# Minibinder mutations against ribosomal protein bS6

The target is small ribosomal subunit protein bS6 from Desulfurella.

Target sequence: MHYDFLYIVQPNVTDEEFDTMLLDVVSRIESNGGKVLKKAIWGKKQLAYPIKKYRQGIYVNLFYEAPPTVPKQIESFLALKDDILRQMTVKTLKKDIARLTLVAQKTENTETQSETN

Starting binder: NSEDEEDLSEEELLVLMNNAADEAFDMLKEFEAAGDDLDDEEKRRKVLAALMEIEQLLEIAEKKYPGSEVLREPVKKAEKARERLKEFLENQ

Structure prediction before any mutation:
């Protein structure tokens, strides 16, 4: 199954804390039999209302493939972290799977093609 | 301590839910009118963000004000918006 996972990090984390958190999420997905196919950091955005007194948050979107038990495991993991303001998982549509997978493969193949020439 | 939760009154939540639903409906109308002129990834990101906001507002309403008569209609409206956003994602 393919999933869109969207989460919001409080705006005042350091770069190291942000990077560590992202790696922890990816590692948790992968150690539970998943594979992260695309990581998109949408950036810092205004919130429609304050969450935990923050007015902004850093939006992160992960596109990943995993067994259907994994999304709850990831959400339970992040629910324990004070730096996470919101999170949501949605199943990725069949149409979007092909497009997003093609984009991820192009990135890998561009680097490989460059070496074969 | 639950005071770290959003300090939203019923009336504030009513306004936020109605606004989020109306913005979602307007956004979906714009996407239908624009057709293929808008980038599919841009549409997807906006729909995902809107869906996340509506899900959170519905969760707050259920948790803080279960059975609220004031929020009954805003909740129905937000639920309709949630279903239209999910339908858009499924039909892309």
């Amino acid at each position: 199954m393919h999933y869109d996972f969207l989460y919001i990090v409080q705006p005042n984390v350091t770069d190291e804390e942000f990077d560590t958190m992202l790696l922890d999420v990816v590692s948790r997905i992968e150690s539970n039999g998943g594979k992260v196919l695309k990581k998109a950091i949408w950036g810092k955005k205004q919130l429609a209302y304050p969450i935990k007194k923050y007015r902004q948050g850093i939006y992160v979107n992960l596109f990943y493939e995993a067994p259907p038990t994994v999304p709850k495991q990831i959400e339970s993991f992040l629910a324990l972290k004070d730096d996470i303001l919101r999170q949501m998982t949605v199943k990725t549509l069949k149409k979007d799977i092909a497009r997003l997978t093609l984009v991820a493969q192009k990135t890998e193949n561009t680097e490989t093609q460059s070496e074969t020439n | 301590n639950s005071e770290d939760e959003e300090d939203l009154s019923e009336e504030e939540l009513l306004v936020l839910m109605n606004n989020a639903a109306d913005e979602a409906f307007d956004m979906l109308k714009e996407f239908e009118a624009a057709g293929d002129d808008l980038d599919d990834e841009e549409k997807r990101r906006k729909v995902l963000a809107a869906l996340m906001e509506i899900e959170q507002l519905l969760e707050i309403a259920e948790k803080k004000y279960p059975g609220s008569e004031v929020l009954r209609e805003p909740v129905k409206k937000a639920e309709k918006a949630r279903e239209r956003l999910k339908e858009f994602l499924e039909n892309q």

Every structure and binding outcome here comes from computation, not from experiment.

Round 1. The mutations are L16E and D40F, and predicted binding worsens, so the starting design remains the incumbent. In binder helix 1, L16 rests on target Y49, whereas glutamate only grazes target A48. In helix 2, F40 reaches target D96, R99 and L100, though binder E41 loses its salt bridge to R99. The new aromatic contact may not repay these losses.

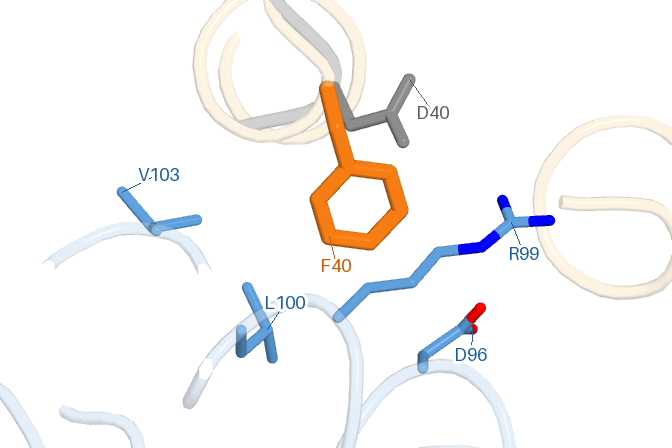
D40F near target D96, R99 and L100, with the old binder laid onto the new pose, the old side chain gray, the new one orange and target residues blue. Dashes in these pictures mark polar contacts in a single prediction; the description keeps to bonds found in a majority of the models.

Round 2. It would seem that L8V with E41G leaves predicted affinity lower, and the pair is dropped. Valine in the binder's N-terminal loop keeps the leucine's contact with target Y49. Glycine, however, gives up E41's salt bridges to target K38 and R99 and tends to destabilize helices, making it the likelier cause. Binder L57 also leaves Y49.

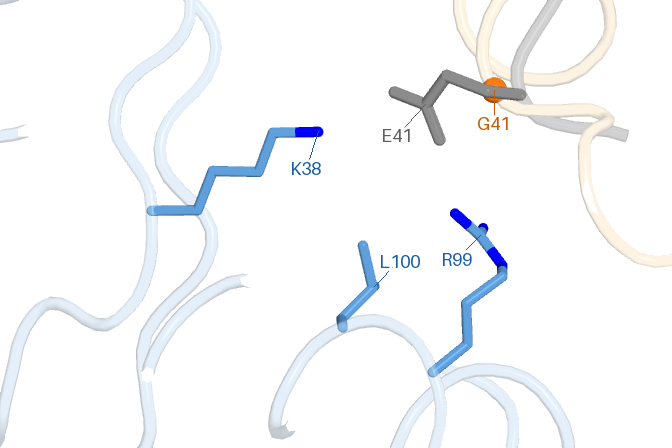
E41G beside target K38, R99 and L100.

Round 3. The modelled interaction of the L48F, A49G variant loses strength against the incumbent, which stays. Binder L48, in helix 2, lies against target D4 and W42; phenylalanine extends this to target F5, L6, M88 and V90. Glycine, like alanine, only brushes target L6 and W42. Broader contact is not enough, perhaps because glycine weakens the helix or because binder E41 loses target R99.

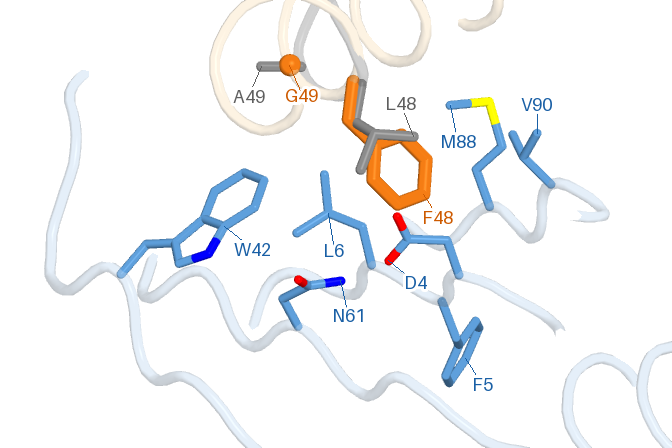
L48F and A49G among target D4, L6, W42, M88 and V90.

Round 4. Predicted affinity following R45N and M52I, both in helix 2, turns out lower, and neither is kept. Asparagine retains the contact with target W42 and removes a positive charge near target K38. Isoleucine occupies methionine's site among target L6, I8, R86, Q87 and M88. The losses appear elsewhere, as binder L48 leaves W42 and binder L8 leaves target Y49.

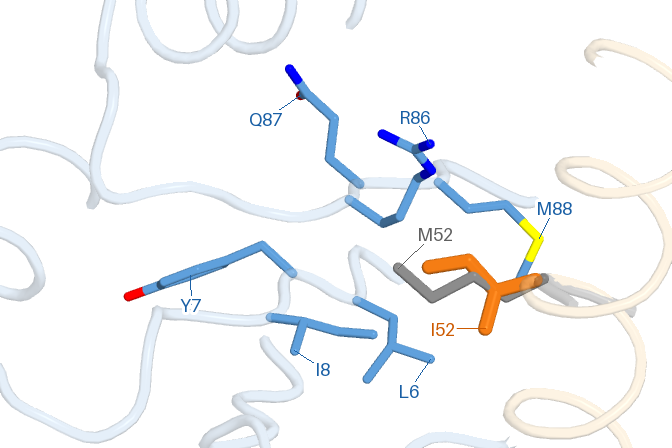
M52I among target L6, I8, R86, Q87 and M88.

Round 5. The computed verdict on E53K with I60K, also in helix 2, is essentially unchanged binding, so the incumbent stands. Binder E53 only skims target A48 and R86, and lysine skims A48 alone. K60 lies against target Y49 as isoleucine does, suggesting that lysine's hydrocarbon stem can serve here. Binder L16 loses its Y49 contact at no evident net cost.

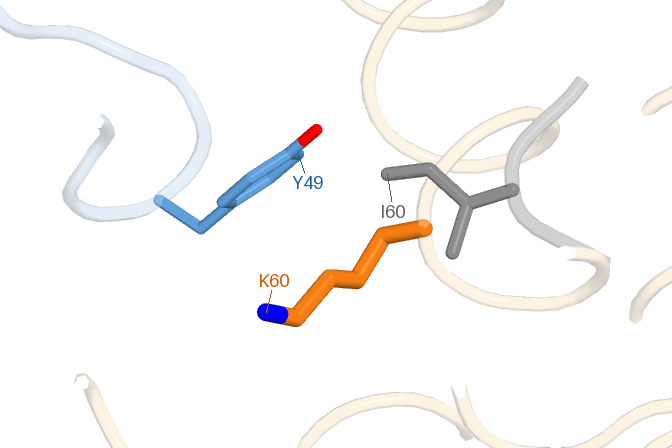
I60K against target Y49.

Round 6. Carrying N19R and E53D, the binder is predicted to bind more strongly, and it becomes the incumbent. Position 19, in helix 1, makes no lasting target contact before or after. The shorter D53 still grazes target A48 but no longer reaches R86. Binder R44 settles against target D96, while binder E41 loses its salt bridge to target K38. These contacts do not clearly explain the gain.

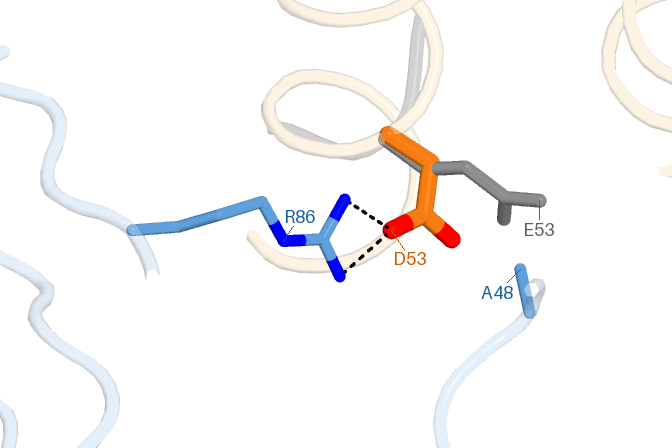
E53D near target A48 and R86.

Round 7. With R45N and Q56E, predicted binding worsens, and both are discarded. In helix 2, glutamate adds a salt bridge to the contact glutamine makes with target R86, and binder E41 regains target K38. Yet although N45 stays on target W42, binder L48 again leaves it, and binder L89 leaves target L93. The added charge pairs apparently fail to offset the lost packing.

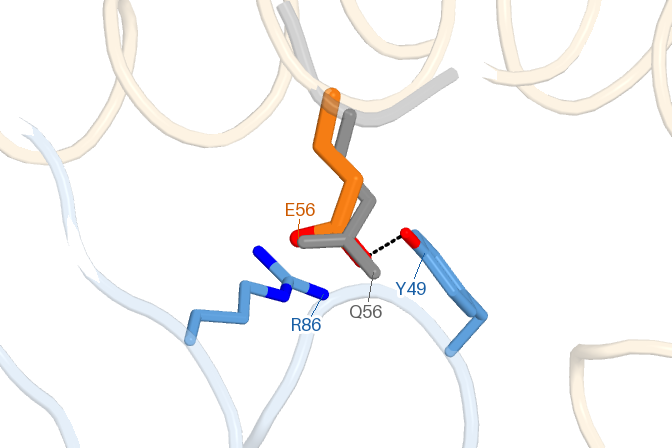
Q56E beside target Y49 and R86.

Round 8. A49Q with L51I would seem to leave modelled affinity lower, so the incumbent is retained. Glutamine reaches target Y59, beyond alanine's light touch on target L6 and W42. In the same helix, isoleucine keeps the leucine's contact with target M88. No lost contact explains the decline; a polar amide beside aromatic rings, or a beta-branched residue at 51, may fit poorly.

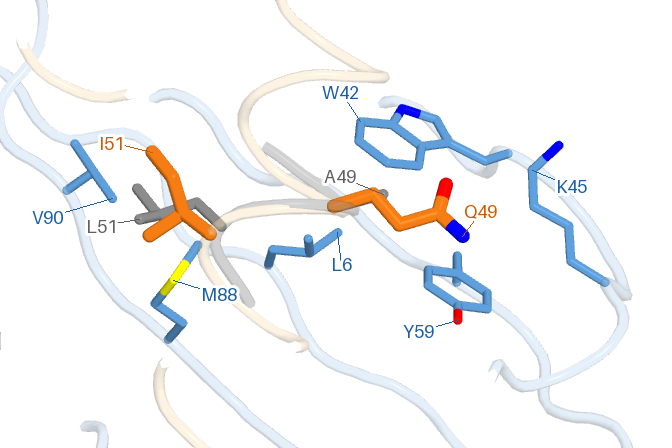
A49Q and L51I near target W42, Y59 and M88.

Round 9. The predicted interaction of the E6N, L48Q variant loses a great deal of strength, and the pair is rejected. Binder E6, in the N-terminal loop, has no persistent target contact in the incumbent, while L48 lies against target D4, W42 and V90. The variant cannot be placed reliably, so its contacts are unknown. A neutral amide replacing a central leucine is the more plausible cause.

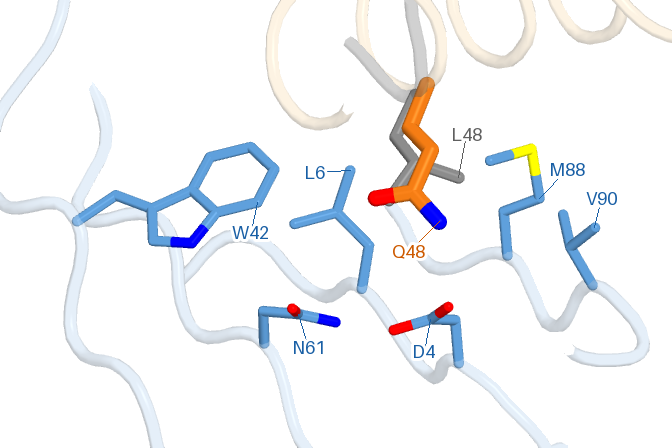
L48Q near target D4, W42 and V90, with the variant laid onto the earlier design's pose.

Round 10. Computed affinity following R45N and E73R turns out lower, leaving the incumbent in place. Position 73, in helix 3, stays clear of the target with either charge. N45 touches target W42 as arginine does, but binder L48 once more loses W42, and binder L89 loses target L93. The recurrence suggests that R45 helps seat helix 2 on the tryptophan.

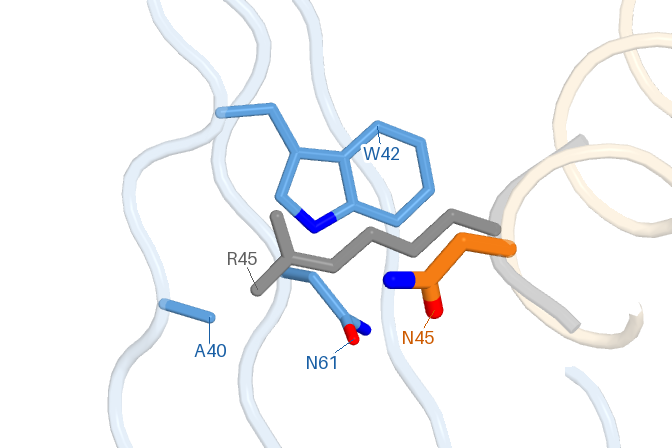
R45N beside target A40, W42 and N61.

Round 11. The verdict on L16M with N91W is greatly reduced predicted binding, and neither goes forward. Methionine keeps the leucine's contact with target Y49, and tryptophan, at the end of helix 3, only grazes target L93, as asparagine does. Binder L89 loses its contact with L93. So modest a change does not account for the size of the drop.

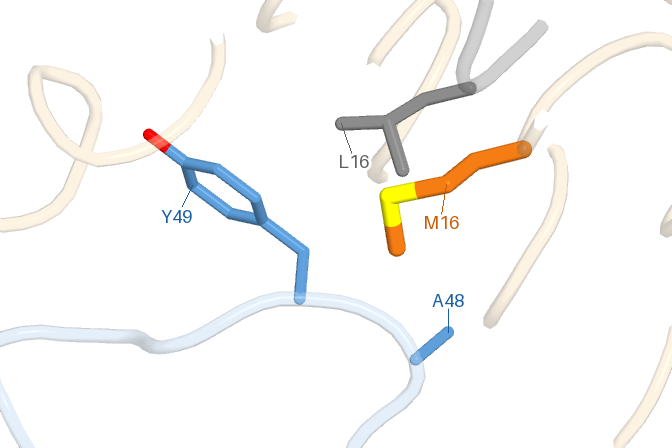
L16M beside target A48 and Y49.

Round 12. Carrying R45N and Q92N, the binder is expected to bind far more weakly than the incumbent, which stays. The terminal residue remains loosely placed, brushing target K95, D96 and R99 instead of L93, K95 and D96. N45 keeps target W42, but binder L48 loses it, binder E41 loses target R99, and binder R44 loses packing on D96. Together these suggest a loosened helix 2.

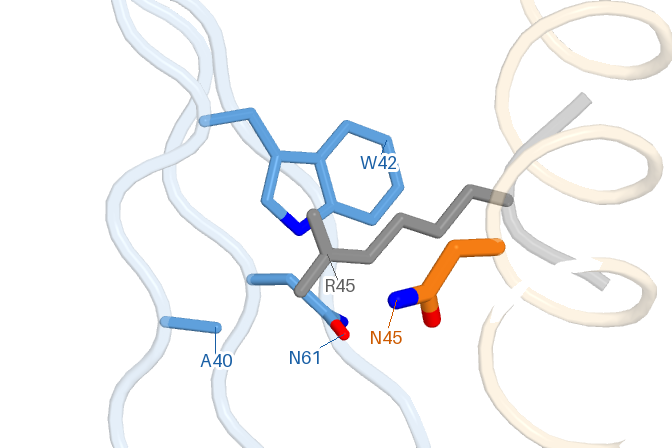
R45N with target A40, W42 and N61.

Round 13. For R45W with L51M, predicted binding worsens sharply, and the variant is set aside. Tryptophan takes over arginine's contact with target W42, while methionine retains little of leucine's contact with target M88. The binder shifts, parting its L48 from W42, its R44 from target D96 and its L89 from target L93. The bulky ring may be displacing the helix, despite new contacts with target Y59 and A48.

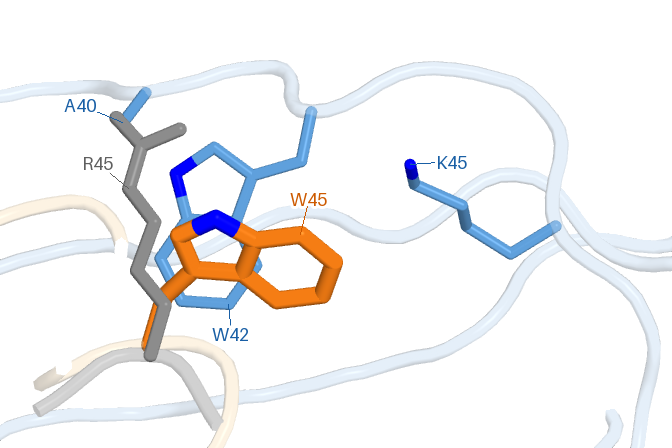
R45W beside target A40, W42 and K45.

Round 14. It would seem that L51N with E90K leaves predicted affinity lower, so both are dropped. Asparagine still meets target M88, but offers that nonpolar side chain a polar partner. In helix 3, lysine loses the glutamate's contact with target L93 and adds positive charge toward the target's basic helix. Either could hurt. Binder R44 also trades packing on target D96 for L100.

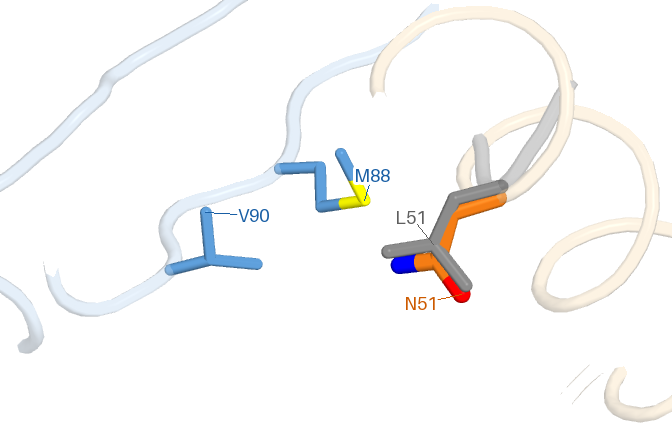
L51N beside target M88 and V90.

Round 15. The modelled interaction of the L16F, E41H variant loses strength against the incumbent and is not pursued. Phenylalanine adds target P50 to leucine's contact with Y49. Histidine exchanges the salt bridge to target R99 for contacts with target K38, F63, L100, V103 and A104, including a hydrogen bond to the L100 backbone. The binder moves and its L48 leaves target W42, so these gains may compromise the central fit.

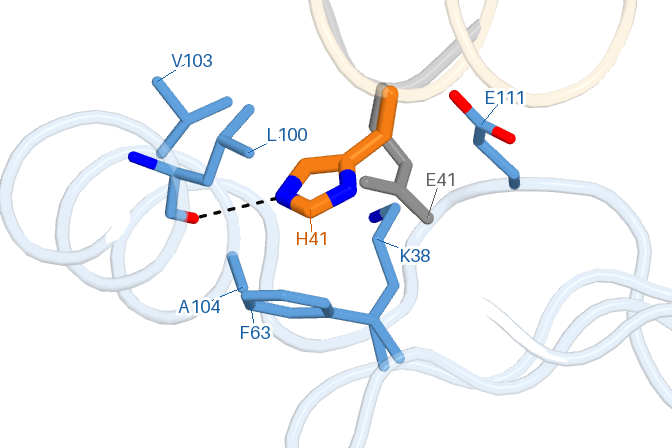
E41H among target K38, F63, L100, V103 and A104, with the old binder laid onto the new pose.

Round 16. Predicted affinity following A49I and Q56G turns out higher, and this variant becomes the incumbent. Where alanine only brushes target L6 and W42, isoleucine nestles against target W42, K45 and Y59, a nonpolar match for two rings and a lysine stem. Glycine gives up most of glutamine's contact with target R86, and binder E41 regains its salt bridge to target K38. Isoleucine is the likelier source of the gain, though it is not tested alone.

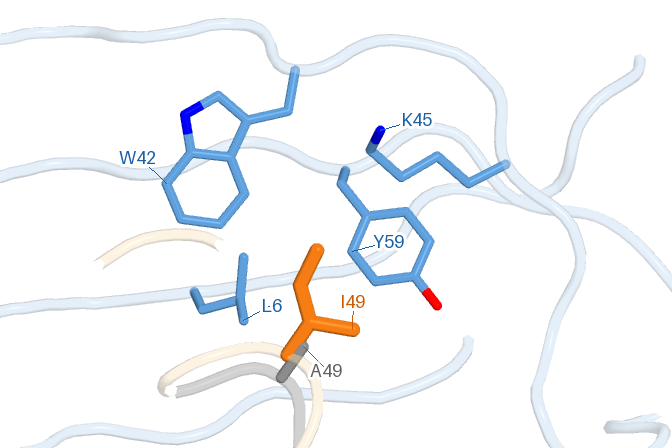
A49I among target L6, W42, K45 and Y59.

Round 17. The computed verdict on E5V with L48K is about the same binding, and the incumbent stands. Position 5, in the N-terminal loop, stays off the target. Lysine keeps leucine's contact with target W42 and adds a salt bridge to target D4 and a hydrogen bond to target N61. Unlike glutamine in round 9, it offers both a long hydrocarbon stem and a complementary charge, which may explain the tolerance.

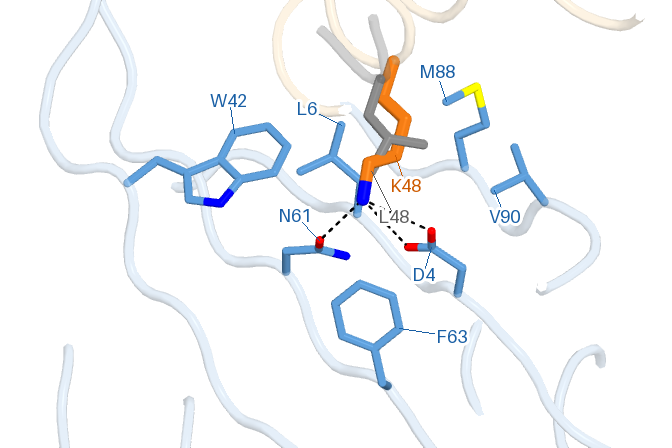
L48K among target D4, W42 and N61.

Round 18. Carrying D40W and L51M, the binder is predicted to bind much like the incumbent, so neither is adopted. Aspartate only grazes target R99, whereas tryptophan spreads over target D96, R99 and L100. Methionine again loosens the contact with target M88. The effects may cancel or both be small, which suggests that D40F and L51M were not the main liabilities in their earlier rounds.

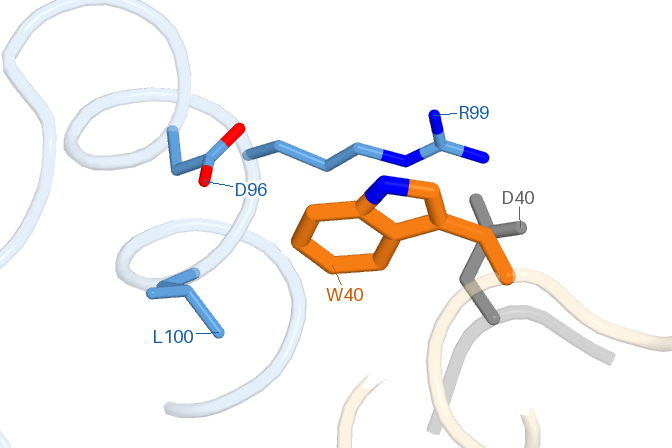
D40W against target D96, R99 and L100.

Round 19. With D4Q and D53F, predicted binding worsens greatly, and the incumbent stays. Glutamine in the N-terminal loop loses the aspartate's contact with target K52. Binder D53 rests on target A48; phenylalanine also reaches target I8, L47, Y49 and Y59 and forms a backbone hydrogen bond with Y49. Meanwhile binder R44 loses its salt bridge to target D96, L48 leaves target W42, and I49 leaves target K45. The ring may lever helix 2 out of place.

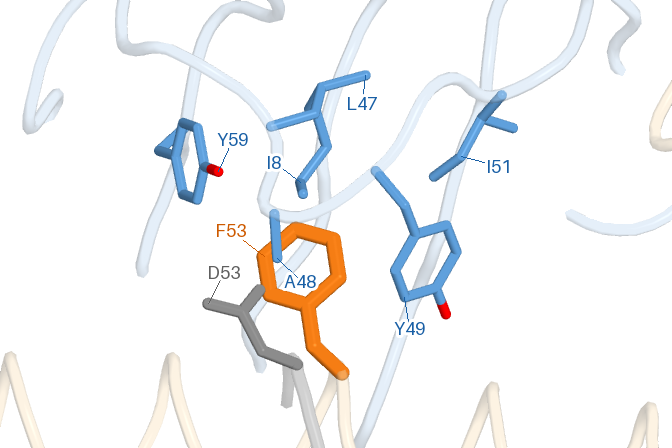
D53F among target I8, L47, A48, Y49 and Y59.

The best design is that of round 16, carrying N19R, A49I, E53D and Q56G. It is predicted to bind far better than the start, with a confidently modelled interface.

Final binder: NSEDEEDLSEEELLVLMNRAADEAFDMLKEFEAAGDDLDDEEKRRKVLIALMDIEGLLEIAEKKYPGSEVLREPVKKAEKARERLKEFLENQ

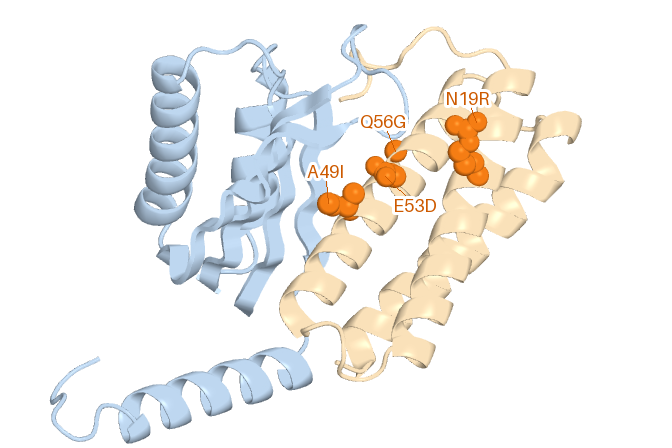
The final complex, with the target pale blue, the binder pale orange and side chains that differ from the start as orange spheres.

The predictions favor a binder whose helix 2 sits closely on the target's strands. Binder M52 lies among target L6, I8, R86, Q87 and M88, with binder L51 also on M88. Around target W42, they favor arginine at 45, leucine or lysine at 48, and nonpolar isoleucine at 49, which also reaches target Y59. Binder L57 and I60 cover target Y49, and lysine appears tolerable at 60.

Complementary charges flank this core: binder E41 pairs with target K38, binder R44 with target D4 and D96, and binder E59 with target R86. At the ends, binder D4 and E6 meet the target loop from P50 to K53, while binder E90 and N91 meet target L93 and K95.

The predictions weigh against replacing binder R45, E41 or L16, placing neutral amides at 48, 49 or 51, and putting an aromatic ring at 53, although every such mutation is tested with a partner and none is individually to blame. Above all, they disfavor new contacts that come at the cost of the fit around target W42.